Student: I have a nanobody and its target, a ketosteroid isomerase family protein from an unclassified Pseudomonas.

Target: MMINLQSLILPFIRSFYGEVICSPKRLAGLYCEGSVYYAAGNALKGTPEIVQGLEWRSQMTHQIHSSNILPYGDALLVVVIGELIGADTGARQCFYETFVIVQQSEGRVNVSCQSFLVGGDKLL

Starting nanobody: EVKLVESGGGLVQPGGSLRLSCAASGSISSFLAIGWYRQTPGKQRDLVADIHSNGSLDYGDSVKGRFTISRDNTKNTVYLQMNSLKPEDTAVYYCYGFGADWRFYWGQGTQVTVSS

Structure prediction before any mutation:
């Protein structure tokens, strides 16, 4: 049975951003010991560090504006652009998030590499 | 481990209707997404319809207005009501779930054949 990650990526995008707003701890299953999350100038490695580094994002609203999905070897590169909105302040910042997604055995989706950048009108 | 079991496939004439059921061994309310894909020989599986955990629904373009997805959480079952069936709807229909473990789950498939 041949199933291509590209046809399944919309459930991934919706699910990731749904869970990061609600409960980042539920994202733990996306990562493994080799996963790396680059955010705020840091490289967080492995599931416990990555989940901890995601916790602050549950205090924000994430509004998705666009995404691109590109084949990359045996993996899928997912690029998401949107806005972070502070719950109390209403302050808006653009964000740019990239995922390198692979399919593990038994159909498990794994994020091997992830980058999260935040900026105003300028992209770094 | 979650198992998905389809039923309700069969032979039907053009213009007819058929209702597919997918029973889950675990609670379907715990899926991040659940629904149906279909596959014709030599092609990739295409989305037919799914329900996301936030309640939103998606339909493939070729089935909009003819097919309706629904779920019954008390029976742990998702349904696909297929109306106004056409020969091009002939395919193996697969139930799928995207679990909270970030894993895709698939049923065995059920054949739907639309022919006079």
């Amino acid at each position: 049975m041949m199933i291509n990650l590209q046809s399944l990526i919309l459930p991934f995008i919706r699910s990731f951003y749904g869970e990061v707003i609600c409960s980042p701890k539920r994202l733990a299953g996306l990562y493994c010991e080799g996963s790396v999350y680059y955010a705020a100038g840091n490289a967080l490695k492995g599931t416990p560090e990555i989940v901890q580094g995601l916790e602050w994002r549950s205090q924000m609203t994430h509004q998705i504006h666009s995404s691109n999905i590109l084949p990359y070897g045996d993996a899928l590169l997912v690029v998401v652009i949107g806005e972070l909105i502070g719950a109390d302040t209403g302050a808006r910042q653009c964000f740019y998030e990239t995922f390198v997604i692979v399919q593990q055995s038994e159909g498990r989706v794994n994020v091997s590499c992830q980058s999260f950048l935040v900026g105003g009108d300028k992209l770094l | 481990e979650v198992k998905l079991v389809e039923s309700g496939g069969g032979l039907v004439q053009p213009g007819g209707s058929l209702r597919l059921s997918c029973a889950a061994s675990g609670s379907i309310s715990s899926f991040l997404a659940i629904g149906w894909y279909r596959q014709t020989p030599g092609k990739q599986r295409d989305l037919v319809a799914d329900i996301h955990s936030n309640g939103s629904l998606d339909y493939g373009d070729s089935v909009k207005g003819r097919f309706t997805i629904s779920r019954d959480n008390t029976k742990n079952t998702v349904y696909l009501q297929m109306n106004s069936l056409k020969p091009e709807d002939t395919a193996v229909y697969y139930c799928y779930g995207f679990g909270a473990d970030w894993r895709f789950y698939w049923g065995q498939g059920t054949q739907v054949t639309v022919s006079s």

How does it sit?

Tutor: Its CDR3 does much of the touching. With each chain numbered sequentially, not by an antibody scheme, binder F98, W102 and F104 cover a largely nonpolar target patch including L8, P11, F12, L30 and V109. CDR2 meets target R14, and framework residues reach the target's N-terminus. All structures here are models, and their binding effects are calculated, not measured.

Student: The first design changes binder H52→E, D58→E and D101→H. H52 rests on target R14, D58 forms a salt bridge with it, and D101 grazes target G29 and R108. What happens?

Tutor: Binding is predicted to weaken. The bridge merely moves to E52, H101 adds little, and binder F98 loses target F12 and V109. That lost packing may matter, but no single change can be blamed.

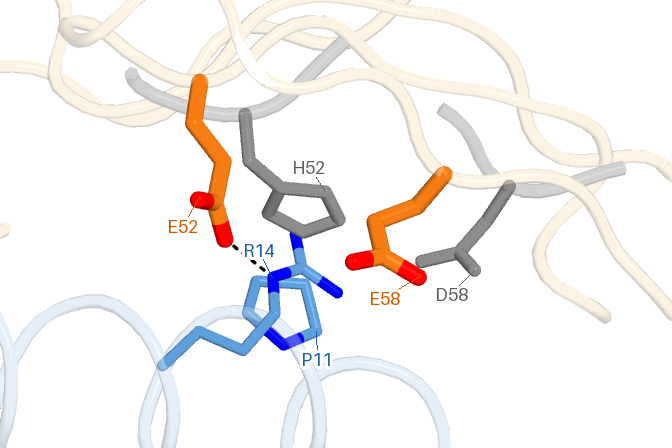
H52→E and D58→E near target P11 and R14, with old side chains gray, new ones orange and target residues blue. The close-ups each come from a single predicted structure, whose polar contacts are dashed; the text follows the consensus of the predictions, so the two can differ.

Student: What about R103→L? Binder R103 lies along target E106, G107 and R108, with a salt bridge and a hydrogen bond to E106.

Tutor: The calculation disfavors it. Leucine keeps only the R108 contact, probably because it cannot supply the polar bonds this loop accepts.

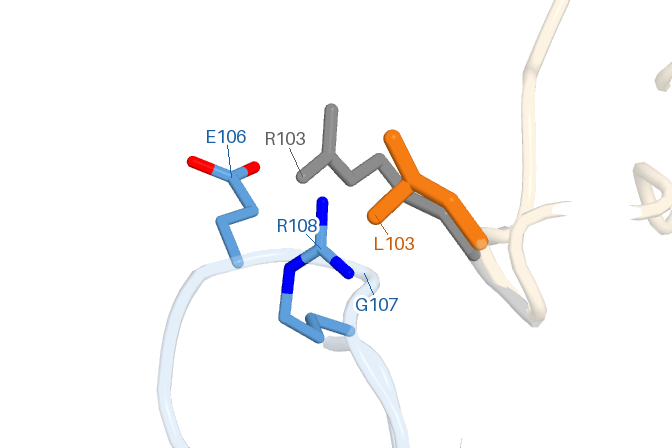
R103→L beside target E106, G107 and R108.

Student: And F104→S? Binder F104 touches target L8 and V109 and bonds backbone to backbone with G107.

Tutor: Weaker binding is predicted. Serine only brushes L8 and G107, and the backbone bond disappears. It seems too small and polar for this spot.

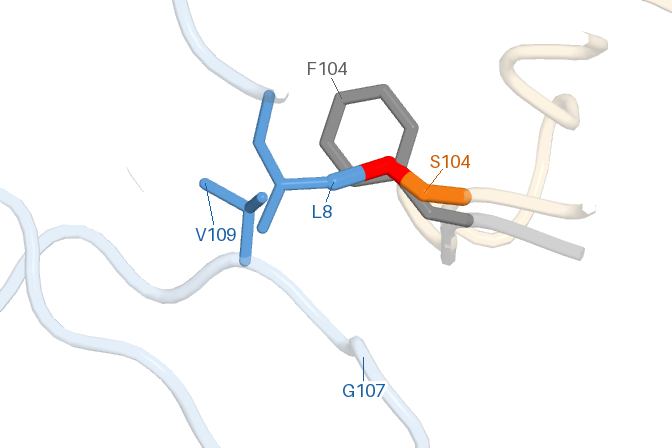
F104→S with target L8, G107 and V109.

Student: Suppose that ring, between target L8 and V109, changes by F104→I.

Tutor: That is disfavored too. Isoleucine keeps L8 but loses V109 and the G107 bond. Being hydrophobic appears insufficient; the ring's reach and shape probably count.

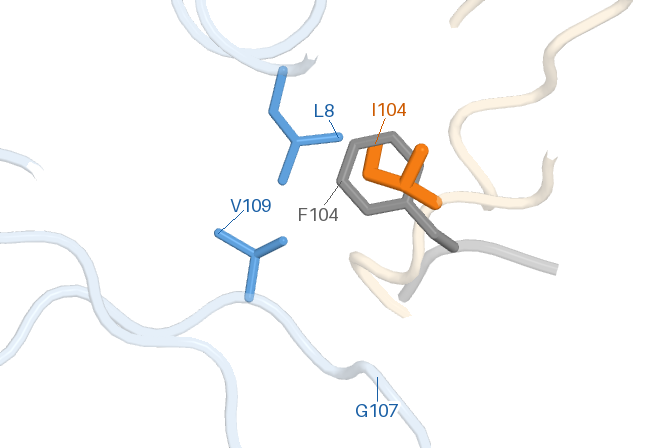
F104→I with target L8, G107 and V109.

Student: What does R103→G do, removing the side chain that pairs with target E106?

Tutor: It is predicted to weaken binding. Glycine hardly meets the loop, and binder F98 and F104 both lose target V109. The arginine may help seat the surrounding CDR3.

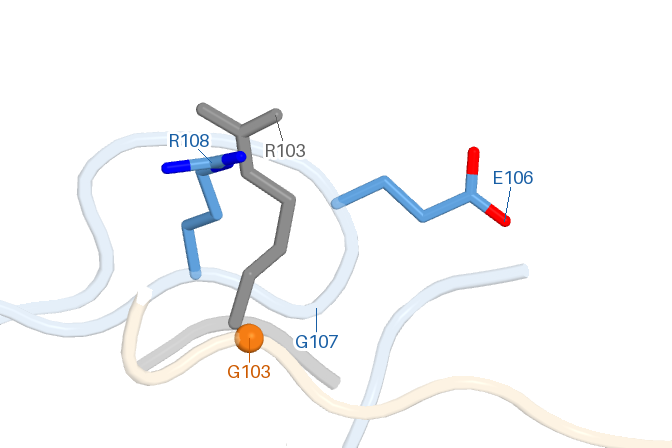
R103→G beside target E106, G107 and R108.

Student: Next are H52→Y and N54→Q in CDR2. H52 leans on target R14, while N54 has no lasting contact.

Tutor: The pair is predicted to strengthen binding and becomes the baseline. Y52 spans target P11 and R14, and Q54 reaches G18. The longer side chains plausibly cover more of the helix, though their shares are unknown.

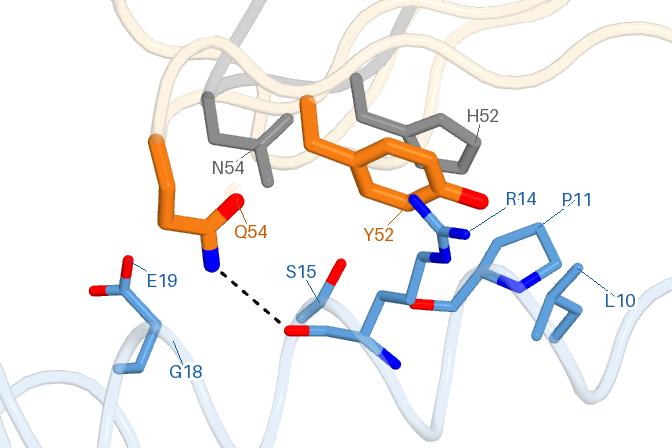
H52→Y and N54→Q along target P11, R14, S15, G18 and E19.

Student: Now D58→S, D101→P and W102→Y. Here D58 skims target L10 and R14, and D101 skims G29 and R108. W102 contacts target S15, F16, E19, L27, G29 and L30, and bonds to the backbones of R26 and V109.

Tutor: Predicted binding falls sharply. S58 hydrogen-bonds to R14 and P101 touches R108. Y102 keeps both backbone bonds but loses S15, F16 and E19. The smaller ring may underfill the site, although proline could also constrain the loop.

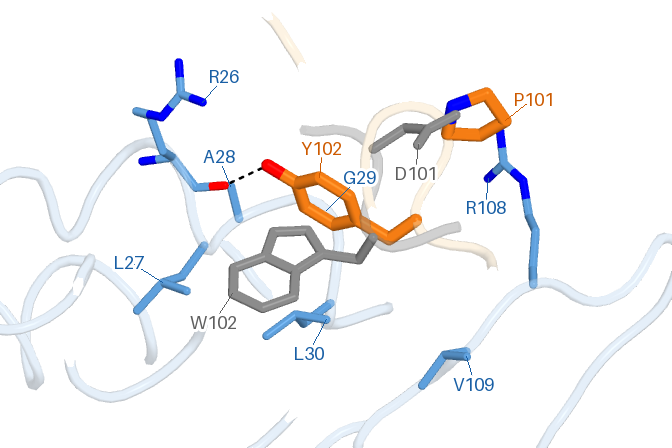
W102→Y and D101→P near target R26, L27, G29, L30, R108 and V109.

Student: How about S53→R, F98→L and D101→L? S53 just reaches target E19, F98 covers P11, F12, S15 and V109, and D101 still skims G29 and R108.

Tutor: The calculation favors this design, so all three carry forward. R53 makes a salt bridge with target E19, hydrogen-bonds to S23 and lies against R26, despite their like charges. L101's backbone bonds to target R108. L98 retains little contact, so the gains may outweigh a cost there.

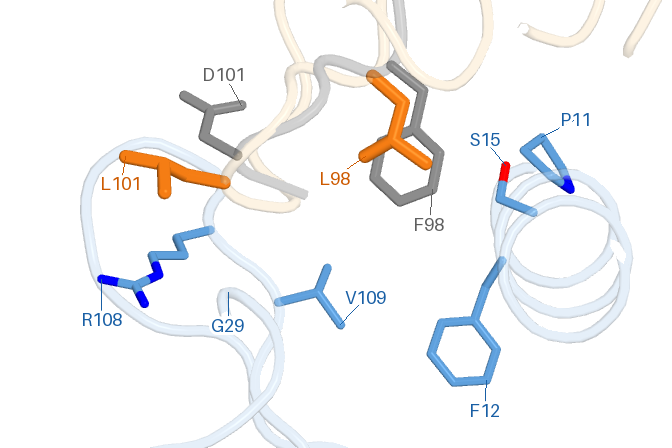
F98→L and D101→L among target P11, F12, S15, G29, R108 and V109.

Student: Binder D50 sits at the fringe of target P11. What does D50→L bring?

Tutor: Predicted binding is about the same, and the baseline stays. L50 packs against P11, but contacts elsewhere come and go, perhaps cancelling out.

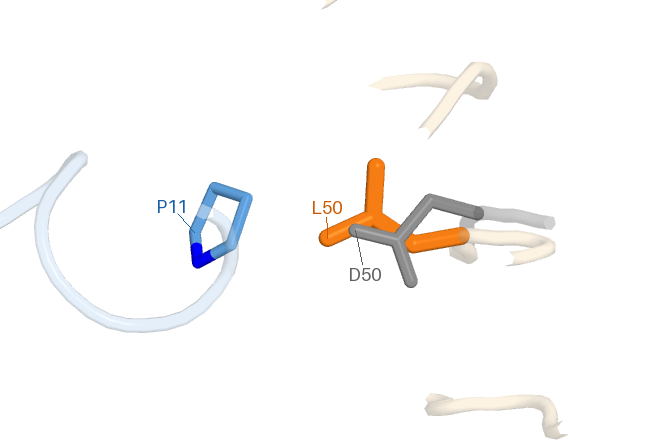
D50→L next to target P11.

Student: Consider R53→Y, W102→L and F104→L. R53 pairs with target E19, W102 nestles among F12, F16, L27 and L30, and F104 covers L8, P11 and V109.

Tutor: This is strongly disfavored. The model finds no reliable placement, so there are no new contacts to read. Removing a salt bridge and both rings together may simply take away too much.

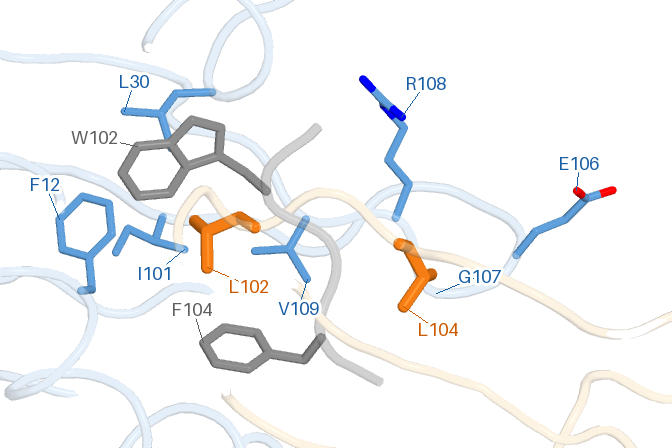
W102→L and F104→L near target F12, L30, G107, R108 and V109.

Student: And D50→R with R53→K? D50 grazes target P11, while R53 engages E19, S23 and R26.

Tutor: Binding is predicted to weaken greatly, and how the binder sits is uncertain. Lysine may not reproduce arginine's bonds, or R50 may bring bulk and positive charge too near target R14. This design cannot separate those possibilities.

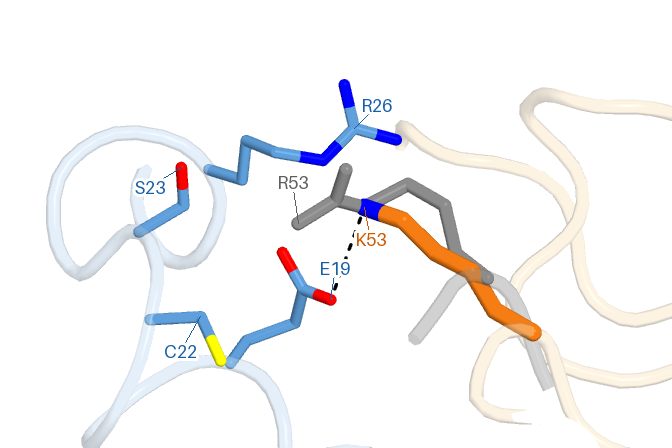
R53→K near target E19, C22, S23 and R26.

Student: What of Y96→F, L98→H and F104→Y? Y96 rests on target P11, L98 brushes P11 and S15, and F104 covers L8, P11 and V109.

Tutor: The calculation heavily disfavors them and yields no trustworthy arrangement. Polar groups at 98 and 104 might suit this greasy patch poorly, but losing Y96's hydroxyl could also matter.

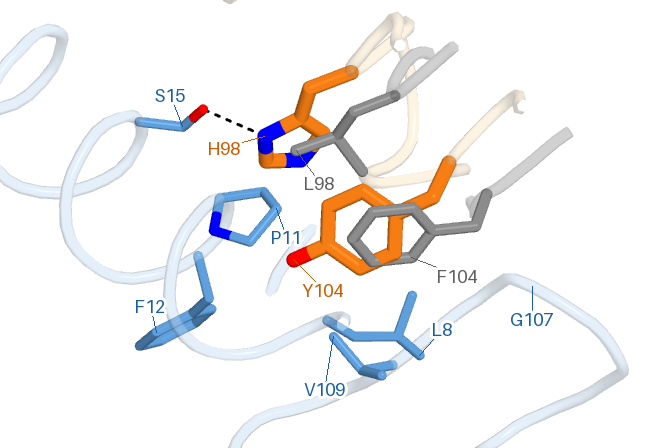
F104→Y and L98→H near target L8, P11, F12, S15 and V109.

Student: Then L32→I and D50→N? L32, in CDR1, touches target E19, and D50 remains at the edge of P11.

Tutor: They leave predicted binding essentially unchanged and are not kept. I32 adds target S15, while N50 stays peripheral. Such similar shapes probably disturb little.

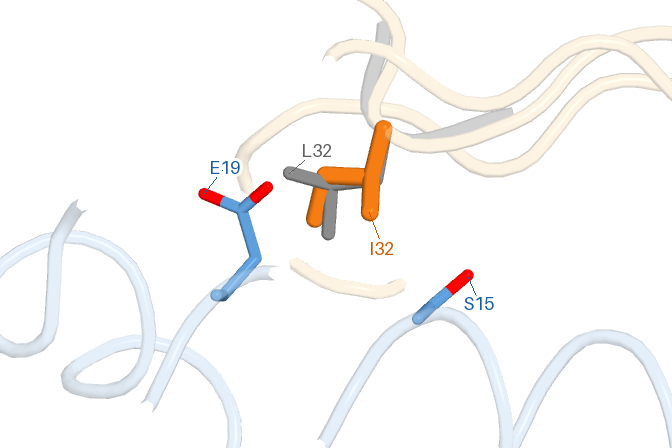
L32→I beside target S15 and E19.

Student: Take R53→S, Q54→D and F104→T. R53 bridges to target E19, Q54 hydrogen-bonds to E19 and touches G18 and C22, and F104 lies over L8, P11 and V109.

Tutor: Much weaker binding is predicted. S53 keeps only a hydrogen bond to E19, and D54 loses its hold. T104 bonds to target Q103 and G107 but gives up the ring's packing. The new polar bonds apparently cannot repay these combined losses.

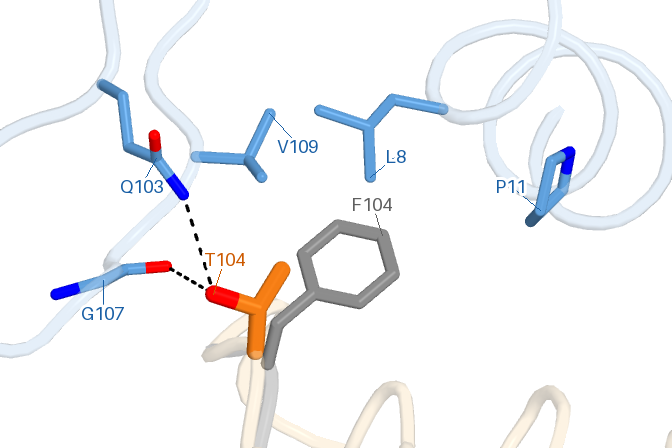
F104→T among target L8, P11, Q103, G107 and V109.

Student: Binder G99 has no steady contact with the target. What does G99→E do?

Tutor: It is predicted to strengthen binding, giving a new baseline. E99 makes no steady contact either, but binder Y96 gains target L8, F104 gains L5, and R103 hydrogen-bonds to S105, while some other contacts fade. Replacing a flexible glycine may settle CDR3, though the contacts alone don't explain the result.

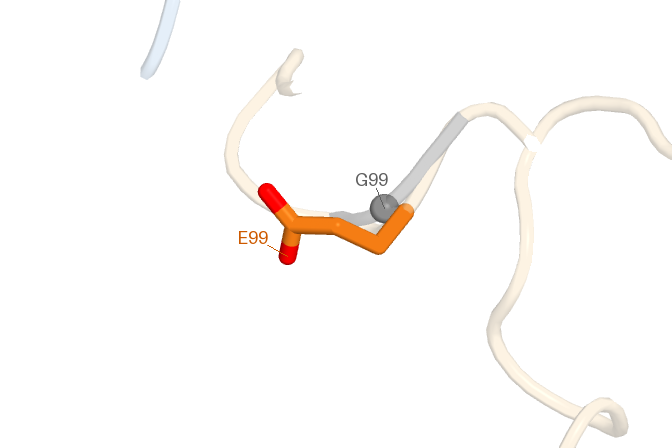
G99→E, with no target residue close enough to draw.

Student: And L101→A? Binder L101 bonds to target R108 through its backbone.

Tutor: The calculation sees little difference, so leucine stays. Alanine preserves that bond, suggesting the leucine side chain contributes little.

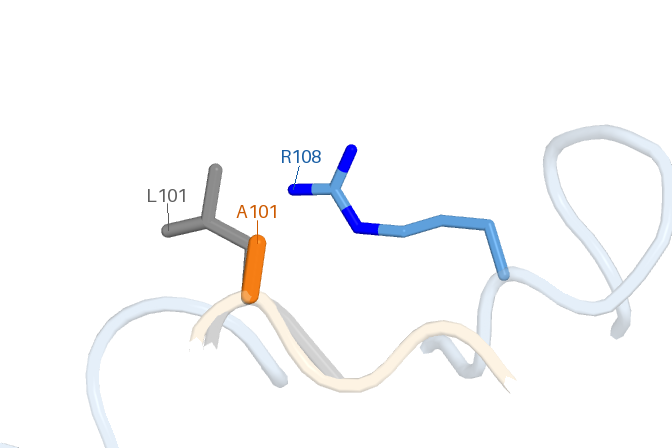
L101→A beside target R108.

Student: Which design is best overall?

Tutor: The one carrying H52→Y, S53→R, N54→Q, F98→L, G99→E and D101→L. It is predicted to bind far more strongly than the start, with a confidently modelled interface.

Its sequence: EVKLVESGGGLVQPGGSLRLSCAASGSISSFLAIGWYRQTPGKQRDLVADIYRQGSLDYGDSVKGRFTISRDNTKNTVYLQMNSLKPEDTAVYYCYGLEALWRFYWGQGTQVTVSS

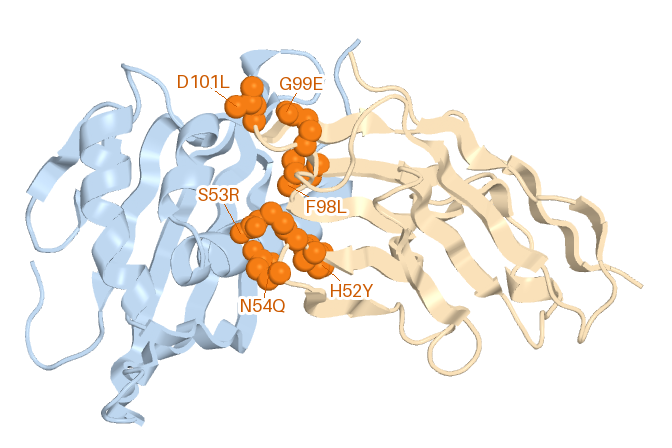
The final complex, with the target pale blue, the binder pale orange and side chains differing from the start as orange spheres.

Student: So what does this target want from a binder?

Tutor: The predictions favor large rings on its nonpolar patch: binder W102 against target F12, F16, L27 and L30, and F104 against L8, P11 and V109, with backbone bonds to V109 and G107. Between them, R103 offers a long hydrogen-bond donor to the target's S105–R108 loop.

In CDR2, they favor tyrosine at 52 over target P11 and R14, with arginine at 53 and glutamine at 54 reaching target E19, although none was tested alone. Glutamate is preferred to glycine at 99, while binder positions 32, 50 and 101 tolerate modest changes.

The calculation argues against replacing F104 with a smaller side chain or stripping R103 of its polar end. Designs that replaced W102 or R53 were also strongly disfavored, though always alongside other changes.